The target is a bacterial DUF4258 domain-containing protein.

Target sequence: MKITFSRHAKRRGKLYKISEEAVKNILERKNLSQGNHEIIEDIEGFKYPLKIVISVEKDIITVITNYPLKKGRKK

Starting binder sequence: SPKVRERIEDHVELFLLILRTAGLPDAVSKRELMDAYRRGGAKAAIRVGKRVIRRYRDSLSEVARNALQETLDMIEEIAEEAANQ

Co-folded model of the target and the binder:
Amino acid sequence: MKITFSRHAKRRGKLYKISEEAVKNILERKNLSQGNHEIIEDIEGFKYPLKIVISVEKDIITVITNYPLKKGRKK
Amino acid sequence: SPKVRERIEDHVELFLLILRTAGLPDAVSKRELMDAYRRGGAKAAIRVGKRVIRRYRDSLSEVARNALQETLDMIEEIAEEAANQ
Repeated sequence: MKITFSRHAKRRGKLYKISEEAVKNILERKNLSQGNHEIIEDIEGFKYPLKIVISVEKDIITVITNYPLKKGRKK
Repeated sequence: SPKVRERIEDHVELFLLILRTAGLPDAVSKRELMDAYRRGGAKAAIRVGKRVIRRYRDSLSEVARNALQETLDMIEEIAEEAANQ
């Protein structure tokens, strides 16, 4: 299982101070099928839940984007 | 502005990445989206993106559709910020 971060996800992570290790730990705990997933997880030290959008292709997980859910959460 | 265009282009690339990972790498090209932006600004690019989402609705998961739409919303926000400066 290999986890990579898109350029956009890296930029968002730096902006919101989201640890790549924290995201990896969340993803490693999940049973993830092939395709796109939206994961919403509470993380210690964050005021809001974290939204993580990923793609699974074979044995590679790509973190497409991530950010805290403050507003604009899907209804 | 060059900075605004760069931000728009970054989100166009994000839109394309979501399409690629959804199994639709040929649904639209970067050139099509950026040409629309050059000719008619963010609104034109967003219209092209919305057309792609509509055309491939049955091929897209809810997660992919939502991520695509959110990306278009970000493009709109970038353009609105630039217009208000």

All structures and changes in binding described here are computed predictions, not laboratory measurements.

The starting design serves as the initial template. The substitution L17E replaces a leucine in binder helix 1 that rests against target I64. With this change, predicted affinity falls. The variant cannot be placed reliably on the target, but a charge is probably ill suited to the nonpolar surface of I64.

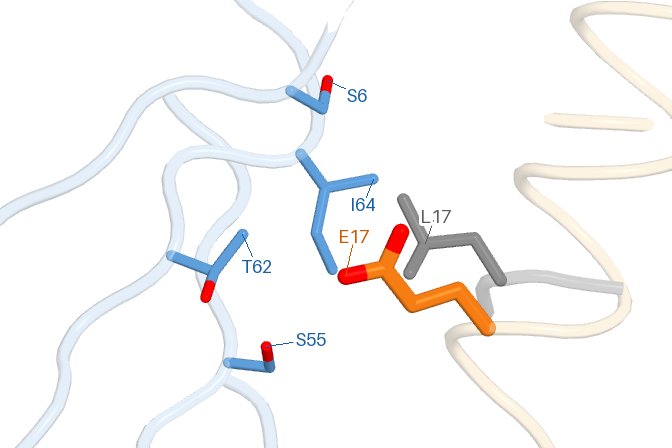
L17E near target S55, T62 and I64, with the old side chain gray, the new one orange and target residues blue. Each close-up shows one of several predicted models, with close polar atoms joined by dashes; only those that persist from model to model count as bonds in the text.

L14V and I18L alter two helix 1 residues: L14 lies against target H8, and I18 grazes target N36 and I64. The variant is predicted to bind less strongly than the template. No dependable arrangement emerges, although valine may be too short to preserve the H8 contact.

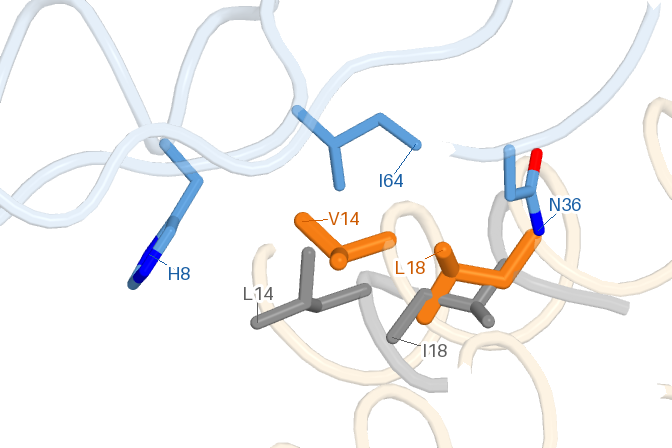
L14V and I18L beside target H8, N36 and I64.

A22V enlarges a helix 1 alanine that only just reaches target N36. Modelled binding worsens. The position may lack room for a branched side chain, but the complex is too uncertain to show this.

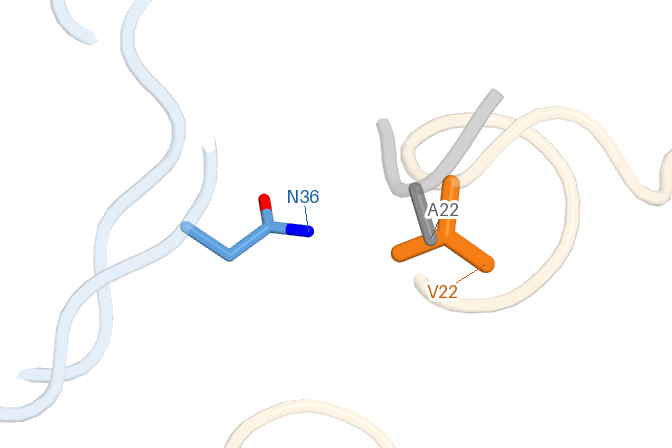
A22V beside target N36.

In helix 4, A67G removes a marginal contact with target V53, while E70L replaces a glutamate that forms a salt bridge with target K51 and a hydrogen bond with target Y67. Computed affinity falls sharply, and the binder has no well-defined placement. The lost polar bonds, a helix loosened by glycine, or both could be responsible.

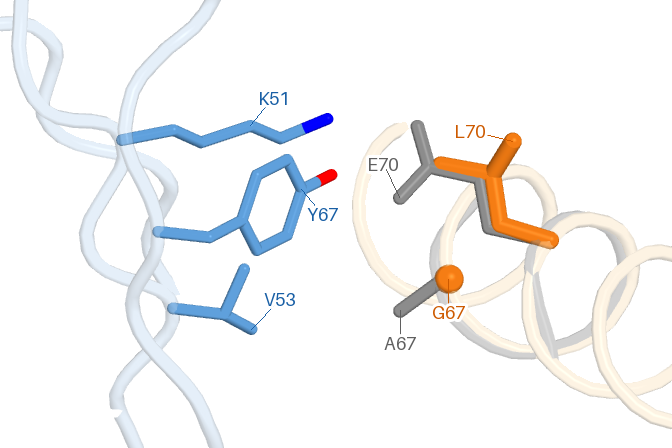
E70L and A67G overlaid on the template's pose, with target K51, V53 and Y67.

L14Q changes the leucine beside target H8, and T21K a helix 1 threonine that hydrogen-bonds to target N36 and contacts S55 and I64. This variant is expected to bind more weakly than the template. Its contacts are unresolved; glutamine may weaken nonpolar packing, and lysine may be too long for the threonine's site.

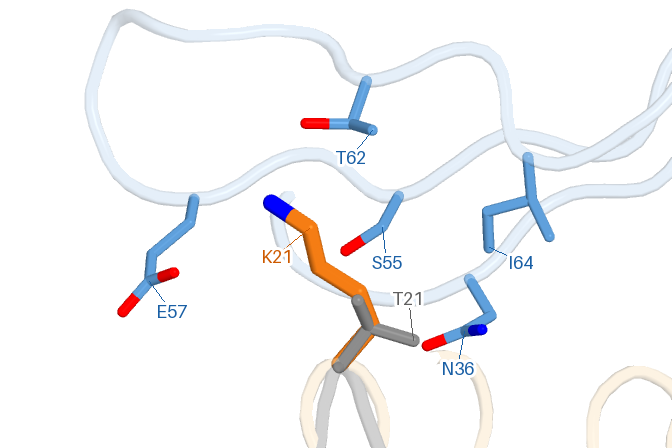
T21K overlaid on the template's pose, with target N36, S55 and I64.

T21I removes the hydroxyl of that same threonine, and E70K reverses the binder's charge opposite target K51. Predicted binding worsens greatly. Without a reliable complex, repulsion between the lysines and loss of the bond to target N36 both remain plausible causes.

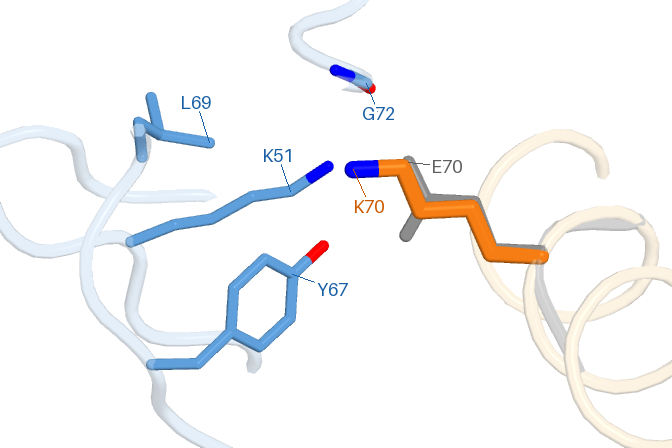
E70K overlaid on the template's pose, with target K51 and Y67.

A67M lengthens the helix 4 alanine near target V53, and M74Q replaces a methionine lying against target R12. Through these substitutions, predicted affinity rises. Binder M67 now reaches across target N36, H37, E38 and V53, and Q74 hydrogen-bonds to target R12, although E70 loses its bond to target Y67. Fuller packing on the strands and a polar partner for arginine may both contribute. The variant becomes the template.

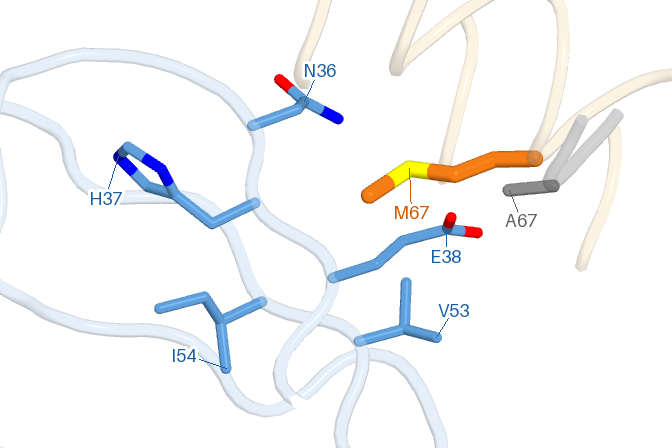
A67M with target N36, H37, E38 and V53.

D10W and E70G remove two binder acids, which form salt bridges from helix 1 to target R11 and from helix 4 to target K51, respectively. The variant is modelled to bind far less strongly than the template. Its position is uncertain, but losing charge pairing on both helices is a likely cost.

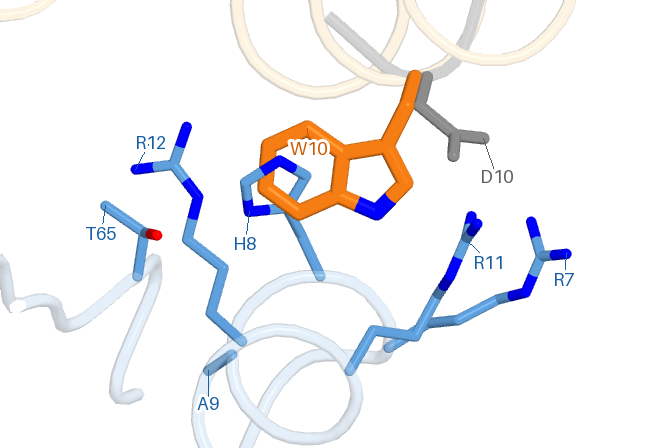
D10W overlaid on the template's pose, with target R7, H8, R11 and R12.

D10A also removes the partner of target R11, here together with A22P at the edge of target N36. Computed binding deteriorates markedly, with no trustworthy geometry. Proline may distort helix 1, so the missing salt bridge cannot be blamed alone.

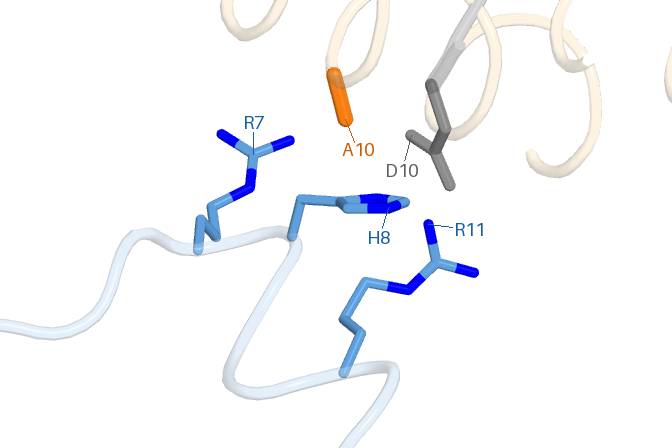
D10A with target R7, H8 and R11.

L17Y replaces the leucine against target I64, and D73Y a helix 4 aspartate with no stable target contact. Predicted affinity declines. Binder Y17 contacts target S55, T62 and I64 and hydrogen-bonds to T62, while Y73 remains unengaged. The binder also shifts, breaking the salt bridge from its E13 to target R7, which suggests that the larger ring fits at the expense of other contacts.

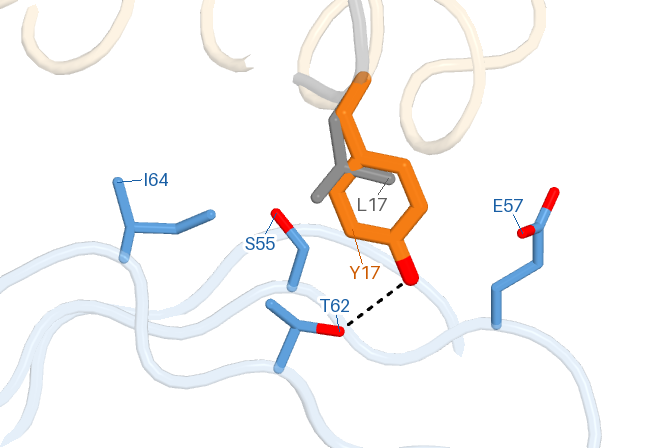
L17Y with target S55, T62 and I64, the template overlaid on the new pose.

I18Y enlarges a residue that brushes target N36 and I64, while E70K replaces the glutamate paired with target K51 and close to E38 and K75. Much weaker binding is predicted. No placement is convincing; crowding by tyrosine and a positive charge among target lysines are both possible reasons.

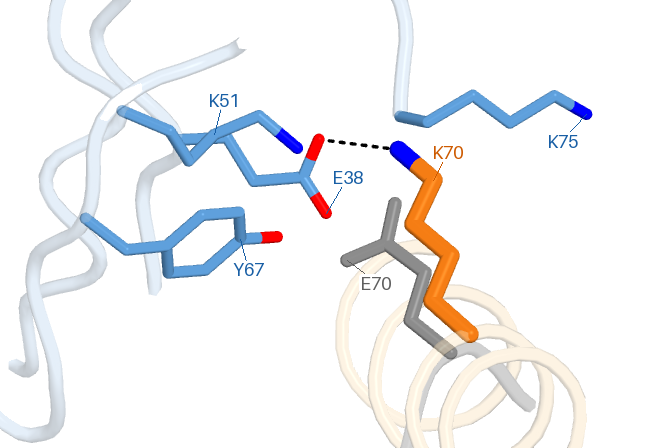
E70K with target E38, K51, Y67 and K75.

Q74Y exchanges the glutamine that hydrogen-bonds to target R12 for an aromatic residue. Modelled binding worsens. The tyrosine lies against target R73 instead, and binder E70 regains its bond to target Y67 while leaving K75. A polar contact with R12 appears to be worth more than these replacements.

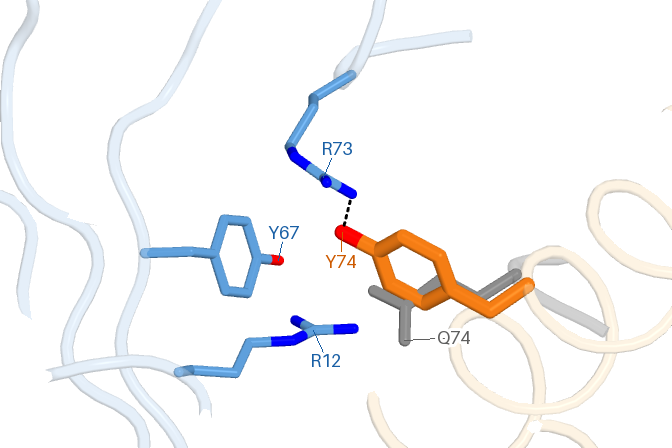
Q74Y with target R12, Y67 and R73.

L14W enlarges the leucine that, in this template, contacts target H8 and I64. Computed affinity drops. Tryptophan meets target S6 and H8 but not I64, and the binder moves, losing the bonds from its H11 to target R12 and its E13 to target R7. Together with the valine and glutamine variants, this suggests that leucine's size and nonpolar character suit the site.

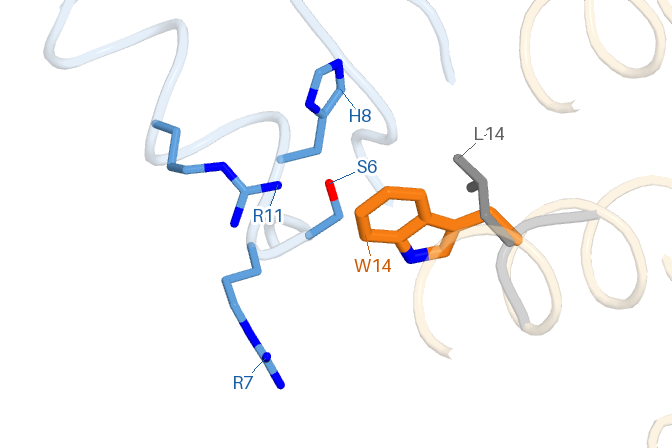
L14W with target S6, R7, H8 and R11, the template overlaid on the new pose.

R7E in binder helix 1 and T71M in helix 4 change two residues that make no persistent target contact. The variant is predicted to bind far more strongly than the template. Binder E7 forms a salt bridge with target R11, and M71 reaches target I64. As the binder shifts, its E6 replaces E13 as a partner of target R7, its H11 exchanges a hydrogen bond to target R12 for one to H8, and its L17 leaves target I64. Better charge matching and new hydrophobic packing may each help, and both substitutions are carried forward.

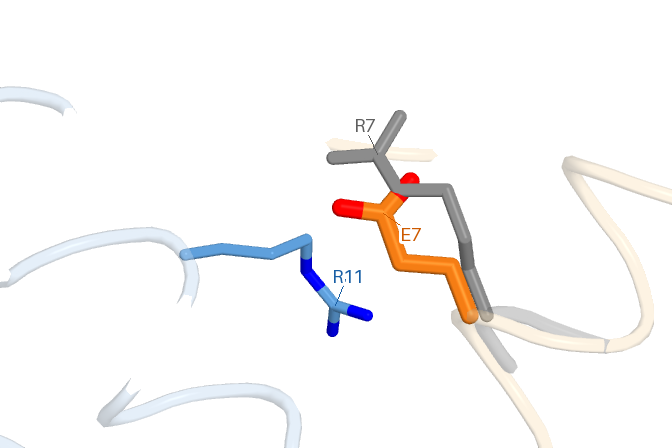
Binder R7E with target R11, the previous template overlaid on the new pose.

H11A truncates the helix 1 histidine that touches and hydrogen-bonds to target H8. Predicted binding improves, making this variant the template. A11 has no lasting target contact, and binder E7 loses its salt bridge to target R11, but E70 now packs against and hydrogen-bonds to target Y67. The local contacts do not explain the gain; a smaller residue may let the helices settle more favorably.

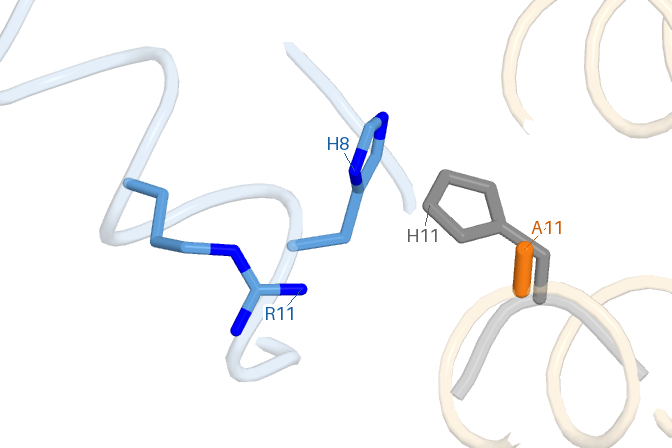
H11A with target H8 and R11.

E6N removes a helix 1 salt bridge to target R7, and N66Y enlarges a helix 4 residue that skims target E38. Modelled affinity falls steeply. Binder Y66 rests on E38, but N6 is disengaged, T21 loses a hydrogen bond to target E57, and E70 loses its packing against target Y67. The added aromatic contact apparently cannot offset these losses.

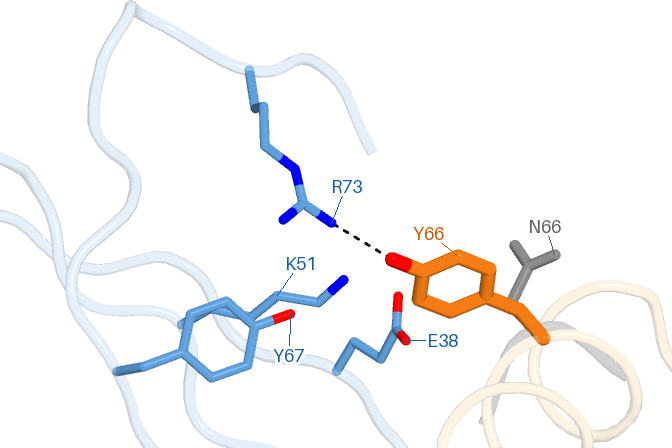
N66Y with target E38, K51, Y67 and R73.

L17E replaces the leucine now lying against target S55 and T62, while V63S changes a helix 4 valine against target H37 and E38. The variant is expected to bind far less strongly than the template. Binder E17 sits near the like-charged target E57, S63 scarcely reaches E38, and I18 loses its contacts with target N36 and I64. Repulsion and reduced packing probably outweigh new polar contacts from binder Q74 and E77.

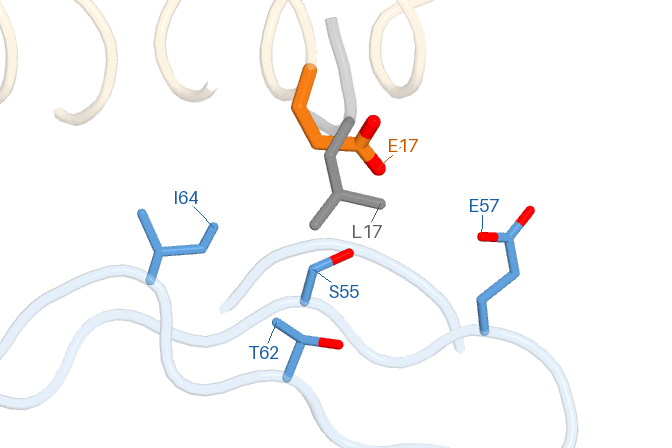
L17E with target S55, E57, T62 and I64.

The best design overall carries R7E, H11A, A67M, T71M and M74Q, and is predicted to bind far better than the starting design, with a confidently modelled interface.

Final binder sequence: SPKVREEIEDAVELFLLILRTAGLPDAVSKRELMDAYRRGGAKAAIRVGKRVIRRYRDSLSEVARNMLQEMLDQIEEIAEEAANQ

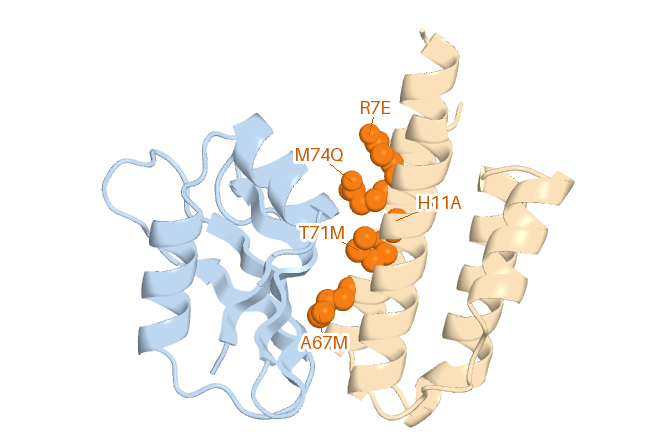
The final complex, with the target pale blue, the binder pale orange and side chains that differ from the start as orange spheres.

The predictions favor a binder that presents acids to the target's helical arginines and nonpolar side chains to its strands. In helix 1, E6, E7 and D10 face target R7 and R11, and alanine is preferred to histidine at position 11. Medium-sized aliphatic residues at binder positions 14, 17 and 18 cover target H8, S55, T62 and I64, while binder R20 and T21 bond to target E57. In helix 4, V63 and M67 cover the target strand from N36 to E38, and M71 reaches target I64. Binder E70 bonds to target Y67, and Q74 and E77 provide polar partners for target R12.

The predictions disfavor an acid at binder position 17, aromatic bulk at 14 or 74, and valine at 22. Every variant that replaces binder E6, D10 or E70 also fares much worse, so these acids are best retained, although each was changed only alongside another substitution.